The antibody Fv covered a surface of mRNA interferase with three parts: a basic patch of lysine and arginines, a neighbouring hydrophobic stretch of valine, proline and tryptophan, and a helix and loop near the C-terminus.

Target sequence: MYRGEVWLVNLDPTVGTEISKKRPCIIVNDDAIGILPLKVIVPVTDWKERYAVRPWMVRLEPSTENSLAKVSGVDTFQIRSVSETRLVRKLGQISDSEMQLICQALAVVLNISHPIY

Starting design: VH: EVQLVESGGGLVQPGGSLRLSCAASGFTFSYNNMNWVRQAPGKGLEWVGEILIKLKDGTTHYAESVKGRFTISRDDSKNSLYLQMNSLKTEDTAVYYCARTGWIFREDGIGFNGFDPWGQGTTVTVSS VL: DIVMTQTPLSLSVTPGQPASISCKSSQSLLEDDGYTGLNWVLQKPGQSPQRLIYEVSNRASGVPDRFSGSGSGTDFTLKISRVEAEDVGVYYCMQSSDGYTFGQGTKLEIK

This is the structural model for those sequences.
């Protein structure tokens, strides 16, 4: 289980507005951070055209490498730390350029200033 | 305090050009989509266009009434939004507002929650 | 293009009485995920516009609870349960489901 891998993840049970069900998710945490059996993930959903204007939604095209079946949205606002036991099976891998887009969207969600001196 | 201040309005003849500016403060300008909205004298509000954040390639969208004549741009290093208006017509006479796109997180998803803030407006008069 | 039609275009109300403004869209504002992009904007005399209600019925911060929004699909209503002098201005509905489009505005005056 490594950064940039796409996994089918069981998100149930959930509370409130948390995204639920089994969904493709992307591992975004650094691989060197591994004291606990936890992964930080962002879920993948079907693309809707209204997501184009949403700063936290990242559009991904399907590819052989990422194994997405159709044009998808990465919902970075639904970022979550989960137990590794929630990860059902590996589906694929995103590119470095796809990960960079996801990280830029996470900076918007978290209001992170780019360089820290 | 979150603030938008427009400038650059004035009197111009039909066929002329004018550039409006909007200075932003009190929020992370580069993480926010921005809009221009206008109001002709004695008339209602009309959305002019938007510009998305750089993560979205700075994509712009325009109302059909201004498409091809107006250009929206932004300079994130200066926290500034711009409207370049070319081939001006008398019907472009209006107060021009800049406005930030707002988002709200609700129990069943995330949605638009209005333009907030709005600037105070700058007046453009197109007459011979 | 989604056309937004407001009625009435003007109304005059005795203080303390209710007011109601109708907004109708040329097509449904309901999206496939349950989002309904209907909003209300208020412009008080001599001021910039300000958001009032978003997503049909949610009051923006600082908006008194005498303001309420309702409706679905193509038909929407803004109600003021007891009009006060500070409520004068022009009320716009605005759709946000496909771009952004304003209604013509409804001018509220005190009798």
């Amino acid at each position: 289980m490594y950064r940039g891998e796409v996994w089918l993840v069981n998100l149930d049970p959930t509370v409130g507005t948390e995204i639920s069900k089994k969904r493709p998710c992307i591992i975004v945490n650094d691989d060197a951070i591994g004291i606990l059996p936890l992964k930080v993930i962002v879920p993948v959903t079907d693309w809707k055209e209204r997501y184009a204007v949403r700063p936290w939604m990242v559009r991904l095209e399907p590819s052989t490498e990422n194994s997405l079946a159709k044009v998808s949205g990465v919902d970075t606002f639904q970022i979550r730390s989960v137990s590794e036991t929630r990860l059902v099976r590996k589906l694929g891998q995103i590119s470095d350029s796809e990960m960079q887009l996801i990280c830029q969207a996470l900076a918007v969600v978290l209001n992170i200033s780019h360089p820290i001196y | 305090e979150v603030q938008l201040v427009e400038s650059g309005g004035g009197l111009v003849q039909p066929g002329g050009s004018l550039r409006l500016s909007c200075a932003a403060s009190g929020f992370t300008f580069s993480y926010n989509n921005m809009n221009w909205v206008r109001q002709a004298p004695g008339k209602g509000l009309e959305w002019v266009g938007e510009i998305l954040i750089k993560l979205k390639d700075g994509t712009t969208h325009y109302a059909e009434s201004v498409k091809g004549r107006f250009t929206i741009s932004r300079d994130d290093s200066k926290n500034s939004l711009y409207l370049q208006m070319n081939s001006l017509k008398t019907e472009d006479t209006a107060v021009y507002y800049c406005a930030r796109t707002g988002w709200i997180f609700r129990e069943d998803g995330i949605g638009f929650n209005g333009f907030d803030p709005w600037g105070q407006g700058t007046t453009v008069t197109v007459s011979s | 293009d989604i056309v937004m039609t407001q009625t009435p275009l003007s109304l005059s109300v005795t203080p303390g009485q209710p007011a109601s403004i109708s907004c109708k869209s040329s097509q449904s504002l309901l999206e496939d995920d349950g989002y309904t992009g209907l909003n209300w904007v208020l412009q008080k005399p001599g001021q910039s516009p300000q958001r009032l209600i978003y997503e049909v019925s949610n009051r923006a911060s600082g908006v008194p609870d005498r303001f309420s929004g309702s409706g679905s699909g193509t038909d929407f209503t803004l109600k003021i349960s007891r009009v006060e002098a500070e409520d004068v201005g022009v009320y716009y509905c605005m759709q946000s489901s496909d771009g952004y489009t304003f209604g013509q505005g409804t001018k509220l005056e005190i009798k």

Nothing was measured; all structures and outcomes here were computed predictions. Residues are numbered sequentially along each chain, not by an antibody scheme. Each variant was made from the template, the best design up to that point.

## Variant 1

Against the starting template, heavy-chain Trp103Tyr and Glu107Thr likely lost on binding. In CDR-H3, Trp103 had lain across target Val53, Arg54, Pro55 and Trp56, whereas tyrosine reached only Pro55 and Trp56. Heavy-chain position 107 grazed target Thr17 either way, so the smaller ring seemed the likelier cause.

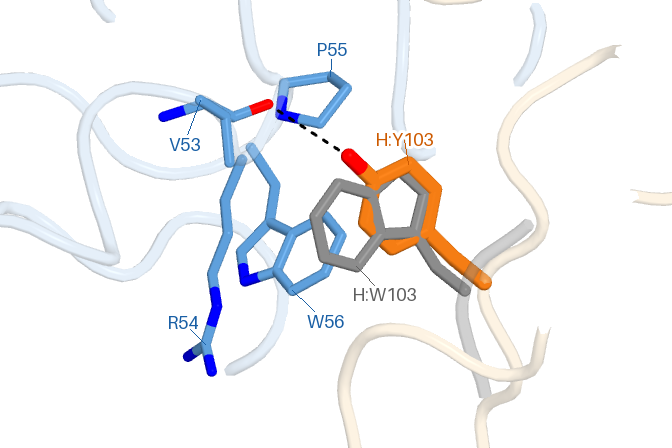
Heavy-chain Trp103Tyr, with the old side chain gray, the new one orange, and target Val53 through Trp56 blue. These views use one predicted model apiece and draw its polar contacts as dashes; the text counts only contacts that most of the models share.

## Variant 2

Heavy-chain Tyr31Ile and Ile53Pro pushed predicted binding sharply downward. Tyr31 in CDR-H1 had nestled against target Ala107, Val108, Asn111 and Ile112, hydrogen-bonding to the Ile112 backbone, while Ile53 in CDR-H2 met target Pro55. The variant could not be placed reliably. Isoleucine lacks tyrosine's ring and hydroxyl, and proline restricts the backbone, so either may have contributed.

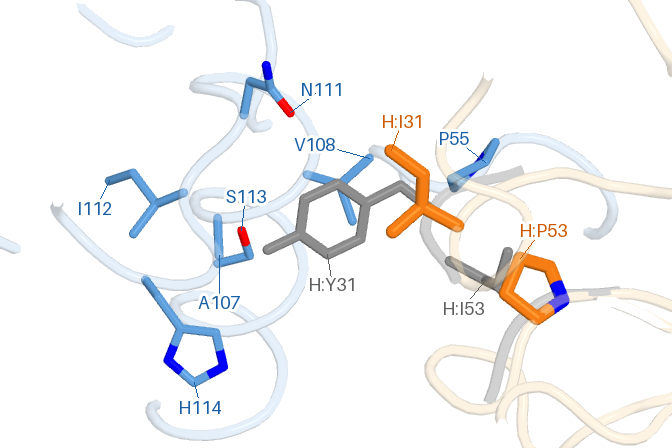
Heavy-chain Tyr31Ile and Ile53Pro with target Pro55, Ala107, Val108, Asn111 and Ile112.

## Variant 3

The variant with heavy-chain Ile53Trp and Trp103Tyr and light-chain Glu31Trp was modelled as a far weaker binder than the template. The original heavy-chain residues had converged on target Pro55, and the CDR-L1 glutamate had rested against target Arg50. No dependable pose emerged, leaving crowding by the new tryptophans a guess.

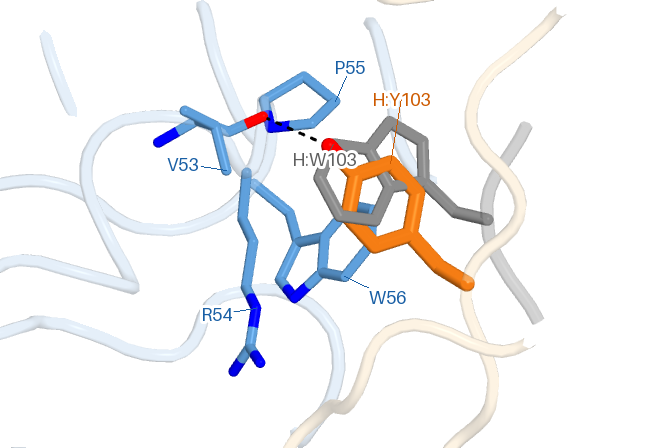
Heavy-chain Trp103Tyr with target Val53 through Trp56.

## Variant 4

The expected effect on affinity of heavy-chain Glu107Asp and Ile110Asp with light-chain Ser96Ile was beneficial, and this became the template. CDR-H3 position 110 traded hydrophobic contact with target Trp56 and Phe77 for a salt bridge to target Arg54. That charge pairing plausibly drove the gain, since heavy-chain Asp107 only brushed target Gly16 and Thr17, and light-chain position 96 made no lasting contact.

The light chain also adjusted. Its Tyr35 met target Arg50, its Asp32 lost a salt bridge to that arginine, and its Asp33 shifted packing from there to target Lys48.

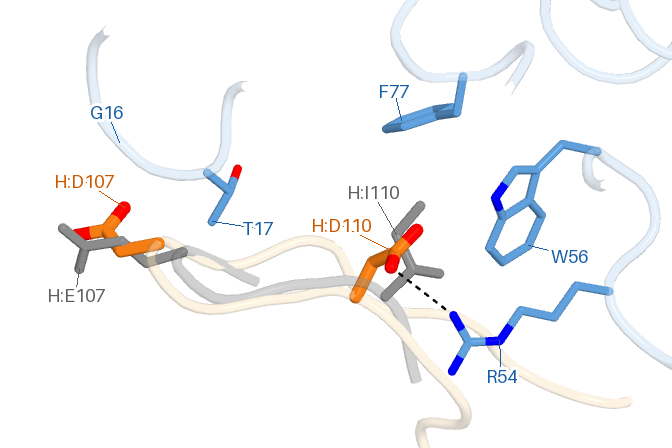
Heavy-chain Ile110Asp and Glu107Asp with target Gly16, Thr17, Arg54, Trp56 and Phe77.

## Variant 5

Against the template, heavy-chain Trp103Phe and Asp110Thr with light-chain Tyr35Asp likely lost heavily on binding. Phenylalanine kept target Pro55 and Trp56 but missed Val53 and Arg54, and threonine gave up the Arg54 salt bridge. Light-chain position 35 left target Arg50 despite its new complementary charge, and light-chain Asp33 left target Lys48. These losses may have compounded.

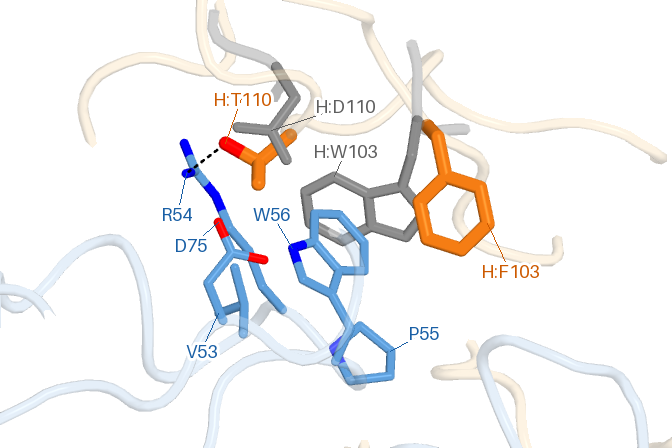
Heavy-chain Trp103Phe and Asp110Thr with target Val53 through Trp56.

## Variant 6

Heavy-chain Trp103Leu, Arg106Ser and Asp108Leu drove computed binding far down. The resulting pose was uncertain. Of these CDR-H3 residues, only Trp103 had steadily touched the target, making loss of its broad ring a suspect, although the others may have supported the loop.

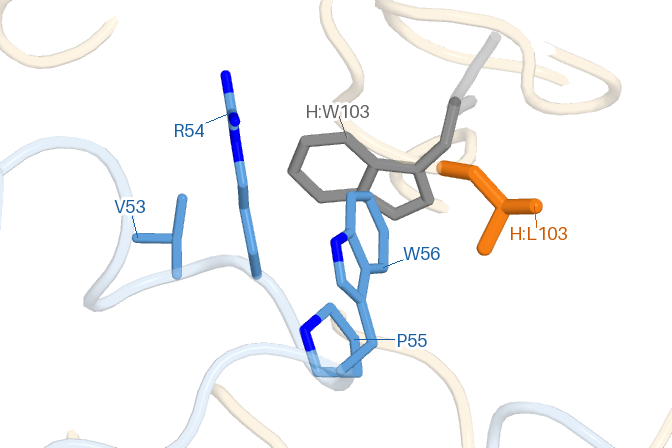
Heavy-chain Trp103Leu with target Val53 through Trp56.

## Variant 7

The heavy-chain Leu52His and Asp108Asn variant was predicted to be a much weaker binder than the template. Leu52 in CDR-H2 had leaned on target Val53, whereas heavy-chain Asp108 had no stable target partner. A polar histidine may suit that valine poorly, but there was no trustworthy complex to check.

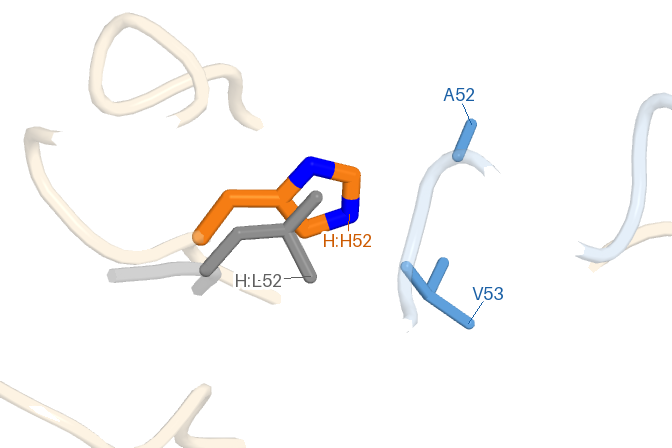
Heavy-chain Leu52His with target Ala52 and Val53.

## Variant 8

Predicted binding after heavy-chain Ile104Val and Gly111Ala was stronger, and both were carried forward. In CDR-H3, Gly111 had only skimmed target Arg54. Alanine hydrogen-bonded to that arginine through its own backbone and sat against target Trp56, while heavy-chain Asp110 gained a salt bridge to target Arg50. Heavy-chain position 104 had no steady contact before or after. Alanine, less flexible than glycine, may have settled the loop, though its effect was not isolated.

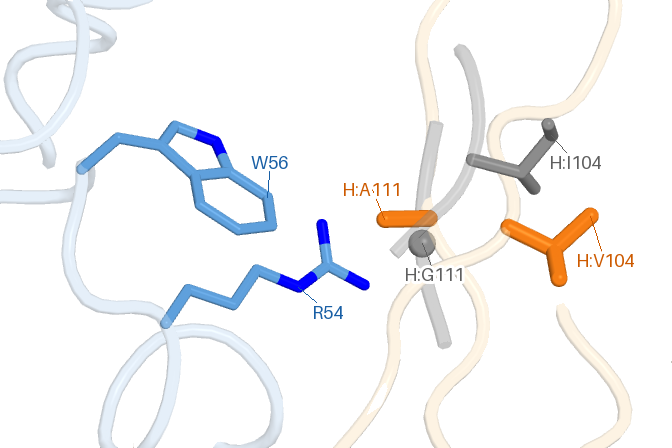
Heavy-chain Gly111Ala and Ile104Val with target Arg54 and Trp56.

## Variant 9

The modelled effect on affinity of heavy-chain Asp110Tyr and light-chain Asp33Gln was severely detrimental. Salt bridges gave way to hydrogen bonds, from tyrosine to target Arg50 and Arg54 and from glutamine to Arg50. Glutamine also missed target Lys48, and light-chain Glu31 lost a salt bridge to target Arg50. Neutral partners apparently could not replace negative charge on this patch.

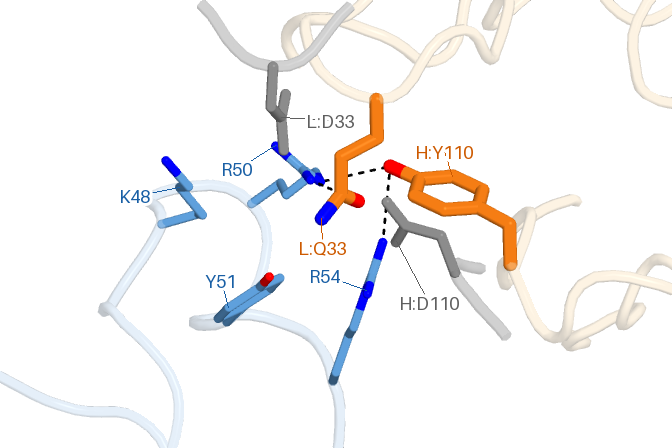
Heavy-chain Asp110Tyr and light-chain Asp33Gln with target Lys48, Arg50, Tyr51 and Arg54.

## Variant 10

Binding after heavy-chain Leu55Asp and Asp110Arg was computed to be weaker. Leu55 in CDR-H2 had covered Leu101, Gln104 and Ala105 on the target helix, but aspartate retained only Gln104. The new arginine lost hold of target Arg50 and Arg54. Both changes looked mismatched, placing a charge by nonpolar surface and a positive group among like charges.

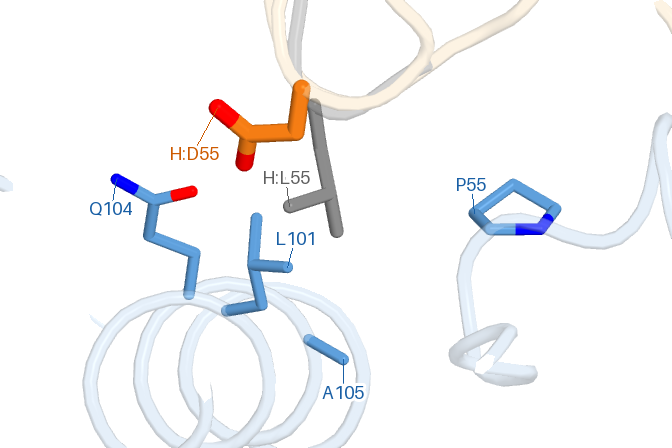
Heavy-chain Leu55Asp with target Pro55, Leu101, Gln104 and Ala105.

## Variant 11

Against the template, heavy-chain Asn33Leu and Glu50Trp likely lost on binding. Asn33 in CDR-H1 had hydrogen-bonded to the backbone of target Val53, which leucine merely grazed. Tryptophan in CDR-H2 met that valine more fully than glutamate had, but the added packing seemingly did not repay the lost bond.

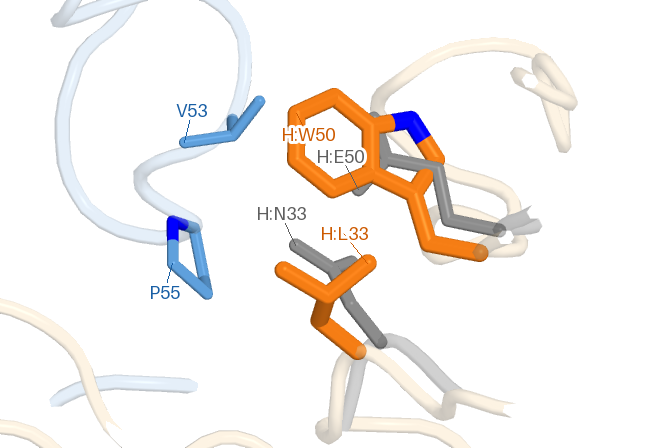
Heavy-chain Asn33Leu and Glu50Trp with target Val53 and Pro55.

## Variant 12

Heavy-chain Asp57Asn and Gly102Ser pushed predicted binding upward, and both entered the template. Neither position, in CDR-H2 and CDR-H3 respectively, engaged the target steadily before or after. The contacts did not explain the gain.

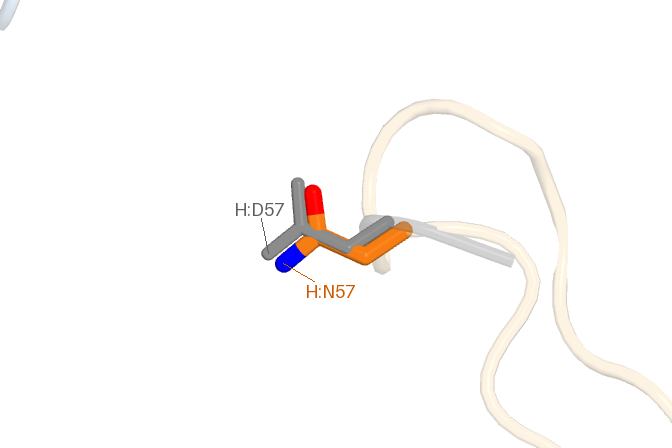
Heavy-chain Asp57Asn, with no target residue near enough to draw.

## Variant 13

The variant with heavy-chain Glu50Met and Lys56Trp and light-chain Asp33Tyr was expected to be a far weaker binder. Lys56 in CDR-H2 had lain along target Ala52 and Pro55 and hydrogen-bonded to the target backbone at Arg54 and Met57. Tryptophan probably could not copy that arrangement, and tyrosine removed a charge paired with target Arg50. With the pose unresolved, neither explanation could be confirmed.

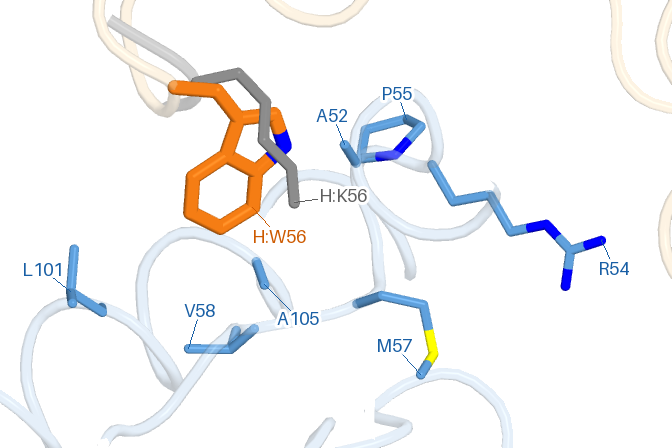
Heavy-chain Lys56Trp with target Ala52, Arg54, Pro55 and Met57.

## Variant 14

The predicted effect on affinity of heavy-chain Trp103Phe and light-chain Tyr35Asp was strongly detrimental. This time phenylalanine kept tryptophan's partners, but the aspartate scarcely reached target Arg50. Light-chain Glu31 and Asp32 lost their respective salt bridges to target Arg50 and Lys48, and heavy-chain Lys56 came off target Pro55. The tyrosine may have helped position CDR-L1, although it was never changed without Trp103Phe.

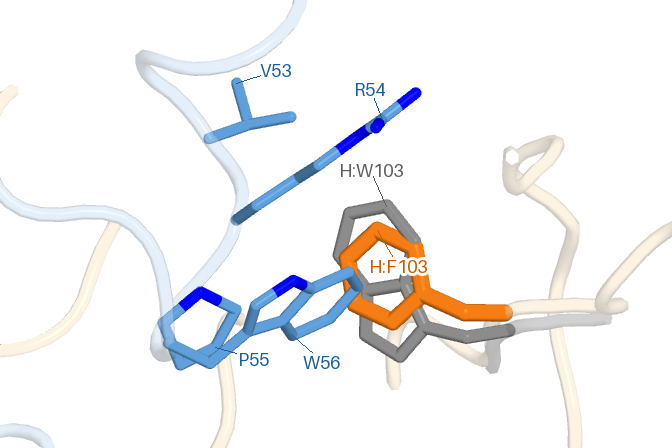
Heavy-chain Trp103Phe with target Val53 through Trp56.

## Variant 15

Modelled binding after heavy-chain Asp110Thr and Ala111Pro was weaker. Threonine forfeited the salt bridges to target Arg50 and Arg54. Proline fitted against target Arg54 and Trp56 but lacked alanine's backbone hydrogen bond, again suggesting that packing did not make up for polar contacts.

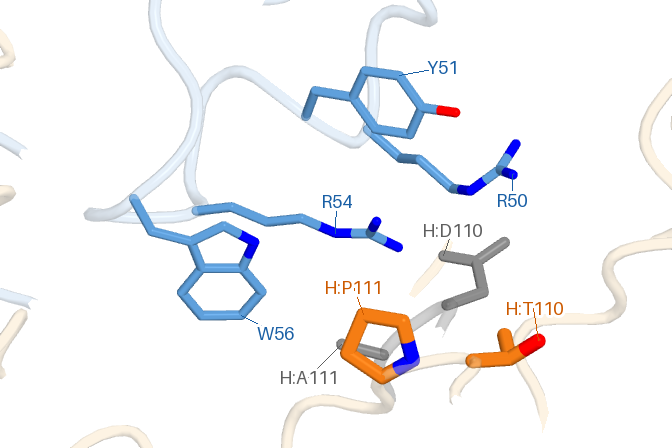
Heavy-chain Ala111Pro and Asp110Thr with target Arg50, Tyr51, Arg54 and Trp56.

## Variant 16

Against the template, heavy-chain Tyr31Met and Leu55Phe with light-chain Asp32Glu likely lost on binding. Methionine kept target Val108 and Asn111 but lost Ala107 and Ile112, including the backbone bond. Phenylalanine reached only target Gln104, and glutamate dropped the salt bridge to target Lys48. Shape and length seemed to matter even where hydrophobicity or charge was conserved.

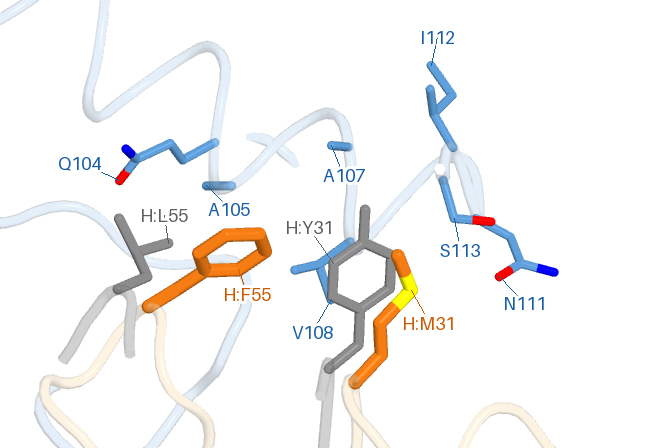
Heavy-chain Tyr31Met and Leu55Phe with target Gln104, Ala105, Ala107, Val108, Asn111 and Ile112.

## What the predictions favored

Variant 12 was the best overall, with predicted binding far stronger than at the start. It carried heavy-chain Asp57Asn, Gly102Ser, Ile104Val, Glu107Asp, Ile110Asp and Gly111Ala, plus light-chain Ser96Ile.

Final design: VH: EVQLVESGGGLVQPGGSLRLSCAASGFTFSYNNMNWVRQAPGKGLEWVGEILIKLKNGTTHYAESVKGRFTISRDDSKNSLYLQMNSLKTEDTAVYYCARTSWVFRDDGDAFNGFDPWGQGTTVTVSS VL: DIVMTQTPLSLSVTPGQPASISCKSSQSLLEDDGYTGLNWVLQKPGQSPQRLIYEVSNRASGVPDRFSGSGSGTDFTLKISRVEAEDVGVYYCMQISDGYTFGQGTKLEIK

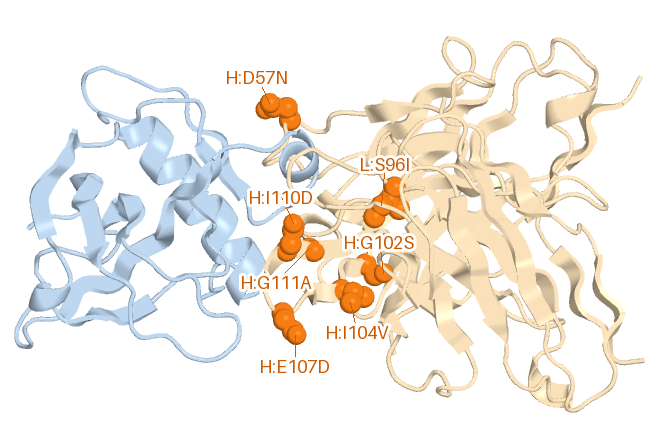
The final complex, with the target pale blue, the binder pale orange and the changed side chains as orange spheres.

Every variant combined changes, so preferences at single positions remained inferences. Opposite target Lys48, Arg50 and Arg54, the predictions favored acidic side chains: heavy-chain Asp110 and light-chain Glu31, Asp32 and Asp33. These were supported by the ring of light-chain Tyr35 and the backbone of the small heavy-chain Ala111.

Across target Val53 through Trp56, they favored a broad aromatic at heavy-chain Trp103, aliphatic side chains at heavy-chain Leu52 and Ile53, and hydrogen bonds to the target backbone from heavy-chain Asn33 and Lys56. On the C-terminal helix and loop, they favored heavy-chain Leu55 and Tyr31. Heavy-chain Thr28 and Phe105 also made contact but were never varied.

The predictions argued against neutralizing or reversing the acids facing the basic patch, shrinking the contacting aromatics, making the contacting leucines polar, and trading backbone hydrogen bonds for bulk.